Antibody Fv design against a KOW domain-containing protein

The target is a KOW domain-containing protein from a marine sediment metagenome, and the sequence used may be only one domain of it. The site is a patch of strands and loops rich in arginine and lysine. The binder is an antibody Fv of 230 residues. Every complex described here is a model, and every binding outcome is a prediction rather than a measurement.

Target: MLEIAPASEFKLRPGMLVLGKVNHTQVPGKISRITRGEVVVDFSGTGYGFTKAMRRRNLQVVLTRKARII

Starting design: VH: EVQLVESGPGLVQPSQSLSITCTVSGFSLTNYHIHWVRQSPGKGLEWLGVIDTDGDTDYNAAFISRLSITKDNSKSQVFFKMNSLQPNDTAVYYCDRFDPQRDDEVYWGQGTLVTVSA VL: DVLMTQSPLSLPVSLGDQASISCRSSQTFLEDDGSISLEWYLQKPGQSPKLLIYKLSNRKYGVPDRFSGSGSGTDFTLKISRVEAEDLGVYYCFQADDETFTFGGGTKLEIK

In silico complex, binder last:
Amino acid sequence: MLEIAPASEFKLRPGMLVLGKVNHTQVPGKISRITRGEVVVDFSGTGYGFTKAMRRRNLQVVLTRKARII
Amino acid sequence: EVQLVESGPGLVQPSQSLSITCTVSGFSLTNYHIHWVRQSPGKGLEWLGVIDTDGDTDYNAAFISRLSITKDNSKSQVFFKMNSLQPNDTAVYYCDRFDPQRDDEVYWGQGTLVTVSA
Amino acid sequence: DVLMTQSPLSLPVSLGDQASISCRSSQTFLEDDGSISLEWYLQKPGQSPKLLIYKLSNRKYGVPDRFSGSGSGTDFTLKISRVEAEDLGVYYCFQADDETFTFGGGTKLEIK
């Protein structure tokens, strides 16, 4: 069961699963790095095959039962 | 090859507006944010603002009332405008590209000197 | 807003000396994951600043291991174990987080 919430509600960490807003589309990815207040998200393995630095406002955290992993 | 080139007026009279164009090549403005920094004898390096891939901006609070950054992705150009210049705004103005995916590498332009006559 | 204060303003050295440059912030500036986005730049005359250290202590590729960055809280240090002529110039620290971006005032490393 997929539940999501705005990234602003979390302390973000590498390894967290997110949906990133890319070209008006929500794309699943994993946080790999945080630097200069930006969140680097790895979208590989979803057909997109790239990594992009994202602003928190363009991210939603994927919630699983106890979704605040890491 | 990643390259950024600033083009500005050189000399500006007091109270006039400054316009600088940053022309980029070797990458797309839809994939990287562009930051603006200036360097003056009085204050050294100062971060001025950023325009992100989506066109949203953040500005240094000291400059927000007179600074505007815009861009045209199709022309690979970022536009820097600052109003109400005074002599202490004399500086070298840079645009730079931050690359968080390559160990926080920063690619700087050569800079453009802007002199505000006394 | 975060203020960054560097000391000393000028650091005269002889070649081969150890040099130590201090940077102090007015408050902490942690990323969400607890990491510190603090950078050190060297600027030589007529050139753009060049990144030496990122994320507090990581040397950029090609930067000699005689450069080391360290610190915690609000106190940060760049050390050069053996100063060479190519190390002369102005050093800047830089802090960033999701709200603020601030350079220190600079430290000029120069020959005695």

Binder residues are labelled heavy or light, and residues without a chain label belong to the target. Numbering runs sequentially along each chain, not by an antibody scheme.

In the starting model, Arg36 sits among light Glu39, light Tyr41, light Phe94, light Ala96, light Phe101 and heavy Phe98. Aspartates on both chains pair with Arg33, Arg55, Arg56 and Arg57. Each mutant is made from the running best, initially the starting design, and compared with it.

Mutant 1. Relative to the running best, light Asp97 to Arg makes the predicted interaction much weaker. The CDR-L3 aspartate only grazes Arg36 and Gly37, and the mutant cannot be placed reliably on the target. Reversing a charge so near Arg36 probably turns attraction into repulsion.

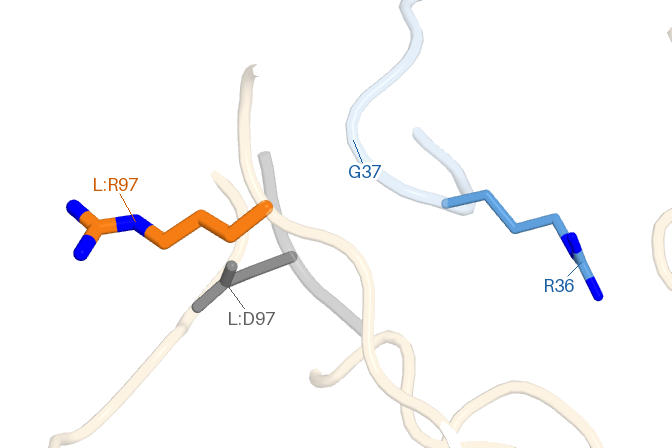
Light Asp97 to Arg near Arg36 and Gly37, with the old side chain gray, the new one orange and target residues blue. Here and below, any dashes link polar atoms that lie close in one sampled model; the text follows the consensus of the predictions, so the two can differ.

Mutant 2. As a result of heavy Asp104 to Tyr, much of the predicted affinity is lost. This CDR-H3 aspartate forms a salt bridge with Arg33 and rests against Thr35, to which it also hydrogen-bonds. With tyrosine, the model finds no convincing binding mode. A bulky neutral ring cannot replace the charge pair and may not fit.

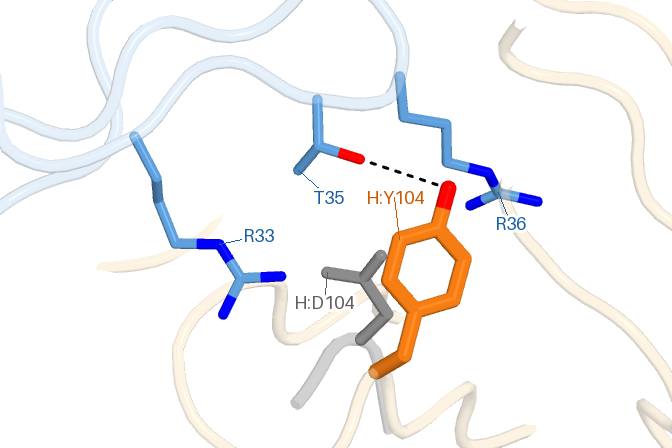
Heavy Asp104 to Tyr, with Arg33, Thr35 and Arg36.

Mutant 3. Heavy His35 to Gln gives a large predicted loss of affinity. The CDR-H1 histidine has no consistent contact with the target, yet the mutant's placement becomes uncertain. Contacts do not explain this, though the histidine may help support the neighbouring loops.

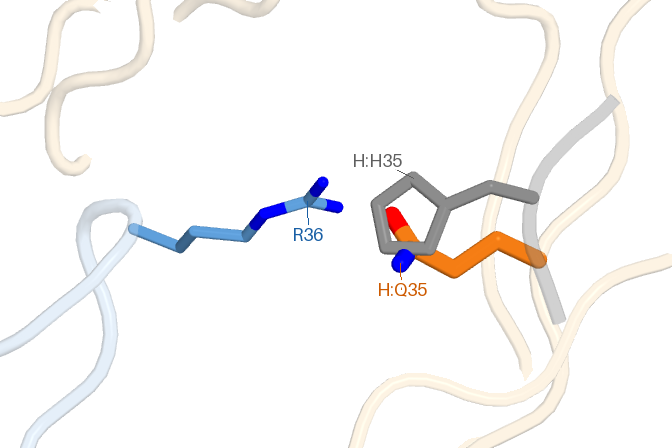
Heavy His35 to Gln, with Arg36.

Mutant 4. Heavy Thr30 to Ile leaves the predicted interaction about as strong as in the running best. The CDR-H1 threonine brushes Lys52, and the isoleucine hydrogen-bonds to it through the binder's backbone. That bond needs no particular side chain, which may explain the tolerance. The substitution is not kept.

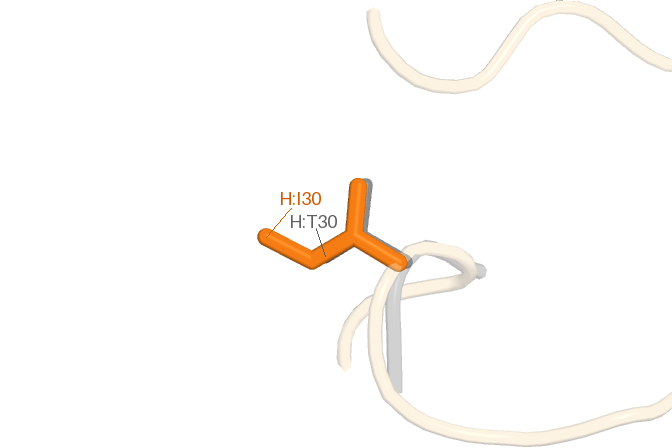
Heavy Thr30 to Ile, with no target residue close enough to draw.

Mutant 5. With heavy Phe98 to Gln, predicted affinity is lost. The CDR-H3 ring lies against Thr35 and Arg36, whereas glutamine touches Arg36 and hydrogen-bonds to it. Nearby, heavy Pro100 trades its contacts with Arg33 and Val40 for Thr35 and Glu38, and heavy Asp104 loses its salt bridge to Arg33. The ring seems to seat the loop, and a new salt bridge from heavy Asp54 to Lys52 does not make up for it.

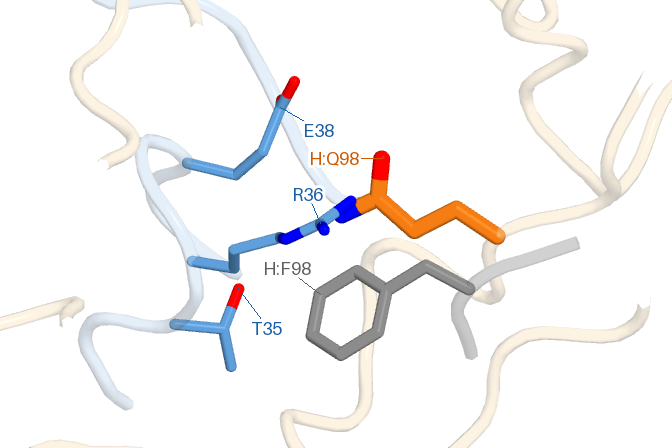
Heavy Phe98 to Gln, with Thr35, Arg36 and Glu38.

Mutant 6. Heavy Asp54 to Val yields a predicted gain in affinity. The CDR-H2 aspartate hydrogen-bonds to Asn58, while valine makes only glancing contact there, so the contacts do not account for the gain. One possibility is that the change eases charge crowding with heavy Asp52 and heavy Asp56. This mutant becomes the running best.

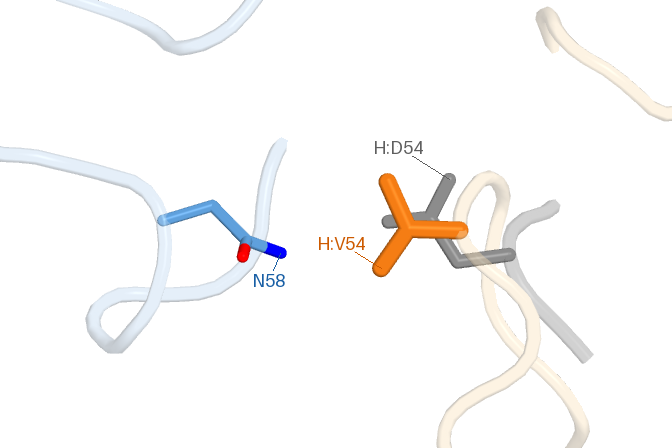
Heavy Asp54 to Val, with Asn58.

Mutant 7. Against the new running best, heavy His35 to Phe makes the modelled interaction far weaker. The histidine now sits at the edge of Arg36 and Glu38, and phenylalanine leaves no dependable model of the complex. Since neither polar glutamine nor aromatic phenylalanine can stand in, the position probably needs histidine's combination of a compact ring and hydrogen bonding.

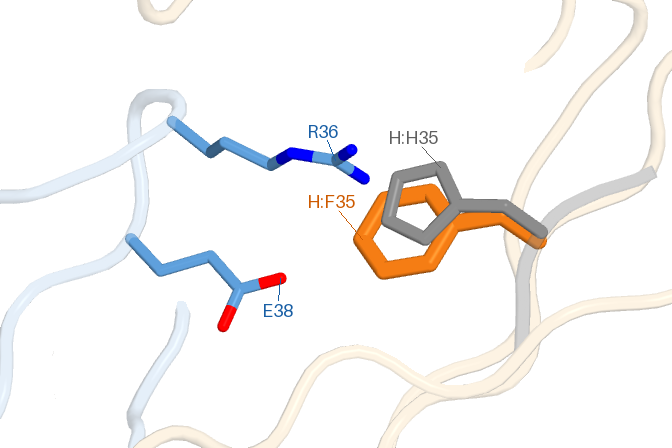
Heavy His35 to Phe, with Arg36 and Glu38.

Mutant 8. As a result of heavy Phe98 to Arg, predicted affinity falls sharply. The ring contacts Thr35, Arg36 and Glu38, and the arginine mutant has no trustworthy docked position. Like glutamine, arginine gives up the flat nonpolar surface. It also brings a positive charge close to Arg36, which may be why it fares worse.

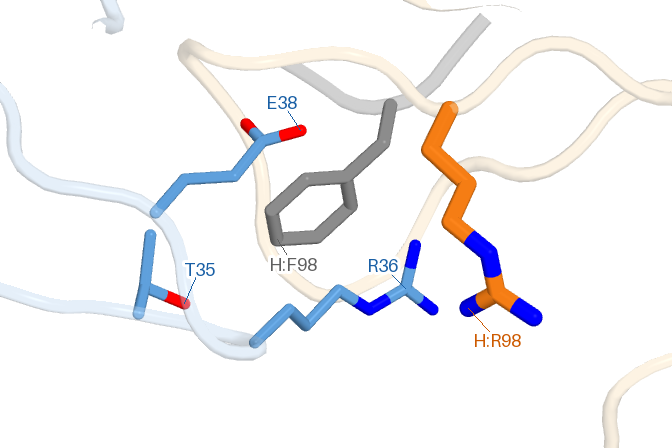
Heavy Phe98 to Arg, with Thr35, Arg36 and Glu38.

Mutant 9. For heavy Asp58 to Tyr, the prediction is a loss of affinity. This CDR-H2 aspartate forms salt bridges with Arg55 and Arg57. Tyrosine lies against both and hydrogen-bonds to Arg57, while light Asp98 picks up a salt bridge to Arg55. Even so, these arginines appear better served by a carboxylate than by a neutral ring.

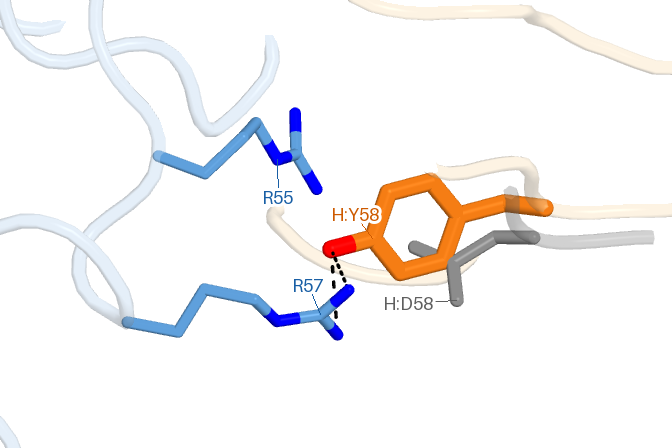
Heavy Asp58 to Tyr, with Arg55 and Arg57.

Mutant 10. Compared with the running best, light Asp33 to His greatly weakens the predicted interaction. The CDR-L1 aspartate rests on Ile34. Histidine instead lies against Arg13 and Pro14, with a backbone-to-backbone hydrogen bond to Leu12. Light Glu31 loses its hold on Ile34, Thr35 and the Arg36 backbone, and light Lys55 ends up near the like charge of Arg33. The likely cost is a displaced loop.

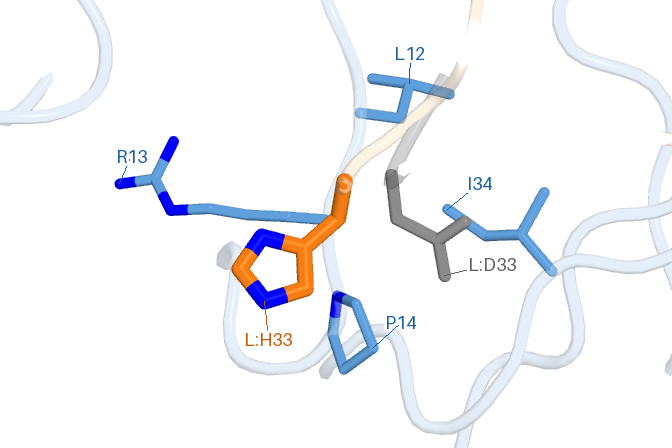
Light Asp33 to His, with Leu12, Arg13, Pro14 and Ile34.

Mutant 11. Following light Lys55 to Tyr, a large share of the computed affinity is lost. The CDR-L2 lysine touches Thr35 and hydrogen-bonds to the Ile34 backbone. Tyrosine still touches Thr35 but bonds to the Arg36 backbone instead. Heavy Asn31 and heavy Thr53 gain contact with Ala53, while heavy Gln101 leaves Thr51, heavy Asp104 no longer rests on Thr35 and light Glu31 leaves Ile34. The ring apparently shifts the whole binder.

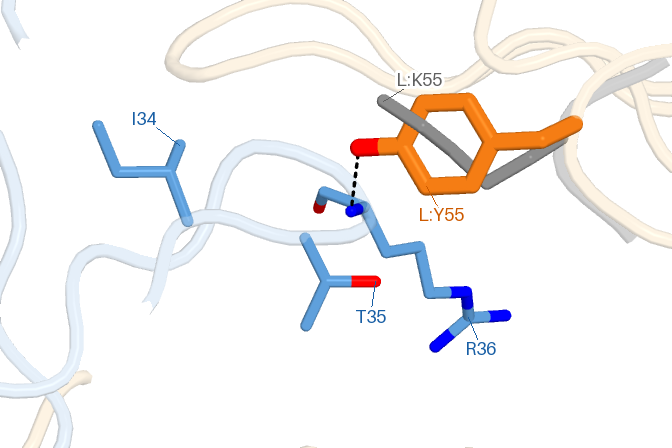
Light Lys55 to Tyr, with Ile34, Thr35 and Arg36, and the old binder overlaid on the new pose.

Mutant 12. Light Tyr54 to Lys brings a predicted loss of affinity. This framework tyrosine only skirts Arg33, and lysine makes no lasting contact with the target. Heavy Asp104 also stops resting on Thr35. An added positive charge near Arg33, or the removal of a ring that may brace CDR-H3, could be responsible.

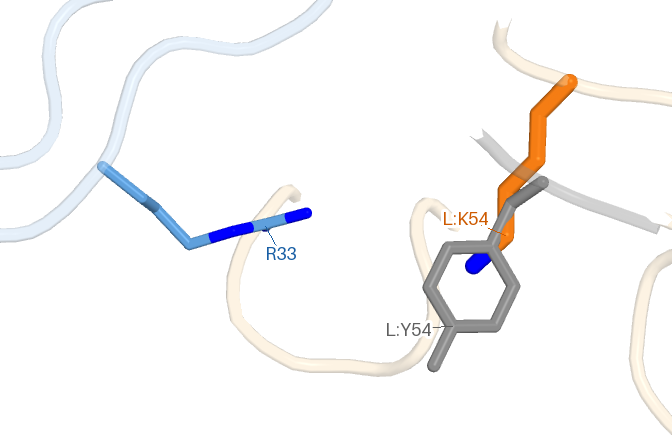
Light Tyr54 to Lys, with Arg33.

Mutant 13. Relative to the running best, heavy Pro100 to Leu makes the predicted interaction stronger. The CDR-H3 proline contacts Val40 and Ala53, and its backbone hydrogen-bonds to Arg33. Leucine keeps these contacts and reaches Thr51 and Lys52 as well, probably filling a nonpolar patch more completely. Heavy Asn31 also gains hydrogen bonds to Lys52 and Ala53, although some contacts elsewhere drop out, including heavy Phe98 with Thr35. Leucine joins heavy Val54 in the running best.

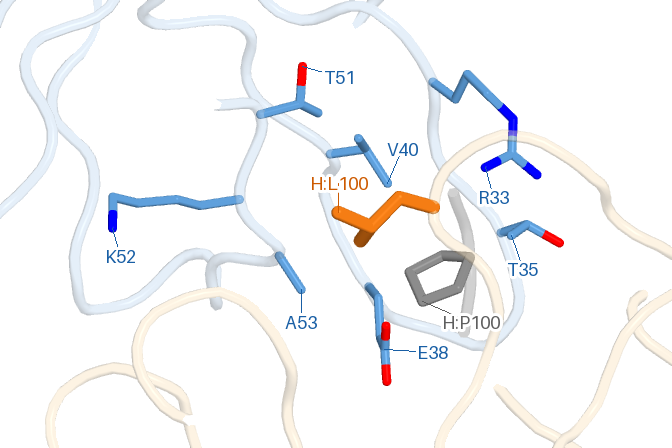
Heavy Pro100 to Leu, with Arg33, Thr35, Glu38, Val40, Thr51, Lys52 and Ala53.

Mutant 14. As a result of heavy Asn31 to Gln, predicted affinity is neither clearly gained nor lost. Both CDR-H1 residues touch Lys52 and pair backbone to backbone with Ala53. The longer glutamine swaps a hydrogen bond to Lys52 for one to the Thr51 backbone and reaches Phe50, apparently an even trade. Asparagine stays.

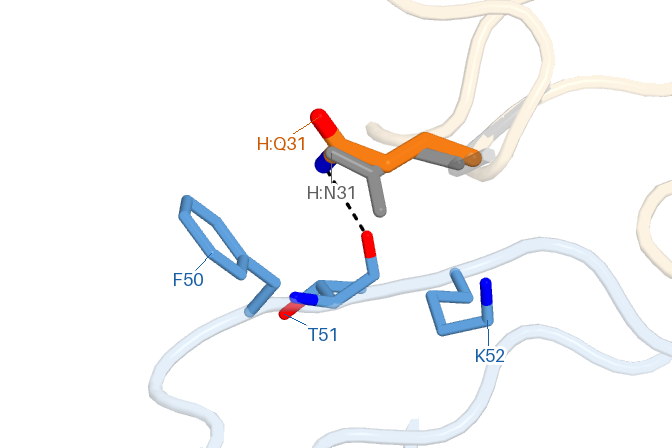
Heavy Asn31 to Gln, with Phe50, Thr51 and Lys52.

Mutant 15. Heavy Thr53 to Ser leads to a steep predicted loss of affinity. The CDR-H2 threonine sits against Ala53 and hydrogen-bonds to its backbone. Serine keeps the bond but leans on Lys52 instead, and heavy Asn31 no longer rests against that lysine. The missing methyl group may hold this corner in place, though the contact changes seem small for so large an effect.

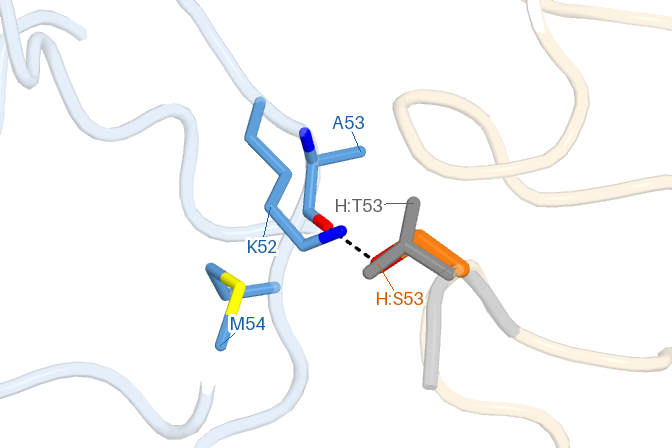
Heavy Thr53 to Ser, with Lys52, Ala53 and Met54.

Mutant 16. Light Phe101 to Tyr is predicted to make the interaction stronger than in the running best. The CDR-L3 phenylalanine by now has only marginal contact with Arg36, whereas tyrosine hydrogen-bonds to its backbone. The added hydroxyl probably supplies an anchor while preserving the ring's fit. The substitution is kept.

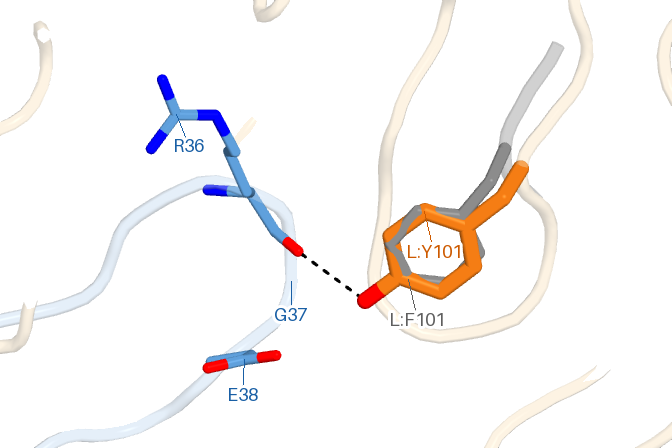
Light Phe101 to Tyr, with Arg36, Gly37 and Glu38.

The best design overall carries heavy Asp54 to Val, heavy Pro100 to Leu and light Phe101 to Tyr. It is predicted to bind far better than the starting design, and its interface is modelled with confidence.

Final design: VH: EVQLVESGPGLVQPSQSLSITCTVSGFSLTNYHIHWVRQSPGKGLEWLGVIDTVGDTDYNAAFISRLSITKDNSKSQVFFKMNSLQPNDTAVYYCDRFDLQRDDEVYWGQGTLVTVSA VL: DVLMTQSPLSLPVSLGDQASISCRSSQTFLEDDGSISLEWYLQKPGQSPKLLIYKLSNRKYGVPDRFSGSGSGTDFTLKISRVEAEDLGVYYCFQADDETYTFGGGTKLEIK

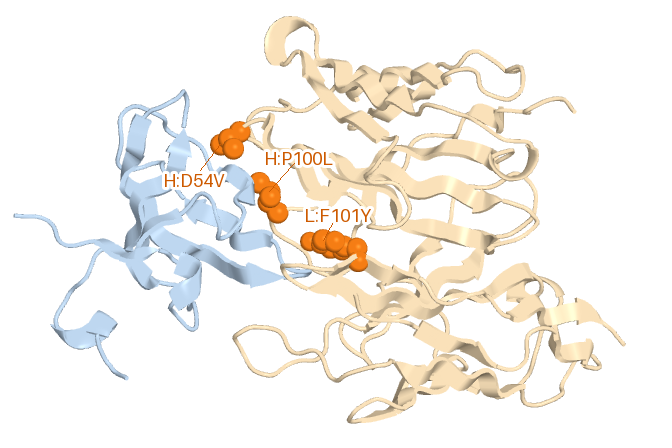
The whole final complex, with the target pale blue, the binder pale orange and the side chains that differ from the start as orange spheres.

For this target, the predictions favor a binder that encloses Arg36 and meets the surrounding arginines with acids. In the final model, light Glu39 pairs with Arg36, heavy Phe98 and light Ala96 lie against it, and light Glu31 and light Tyr101 bond to its backbone. Heavy Asp52 pairs with Arg55, heavy Asp58 with Arg55 and Arg57, and light Asp32 and light Asp98 with Arg56. Heavy Asp103 takes over the contacts with Arg33 and Thr35 first made by heavy Asp104.

Shape matters alongside charge. The models prefer leucine at heavy 100 over Val40 and Ala53, an aromatic ring at heavy 98, a ring with a hydroxyl at light 101, threonine at heavy 53 and valine at heavy 54. They also favor histidine at heavy 35, which ends up hydrogen-bonded to Glu38. Heavy 30 and heavy 31 tolerate the substitutions tried, without benefit.

The predictions argue against new positive charges near Arg33 or Arg36, against tyrosine in place of the aspartates at heavy 58 and heavy 104, and against rings in place of light Asp33 or light Lys55. Sparse direct contact does not make a position safe to change, as heavy His35, light Tyr54 and light Asp97 show.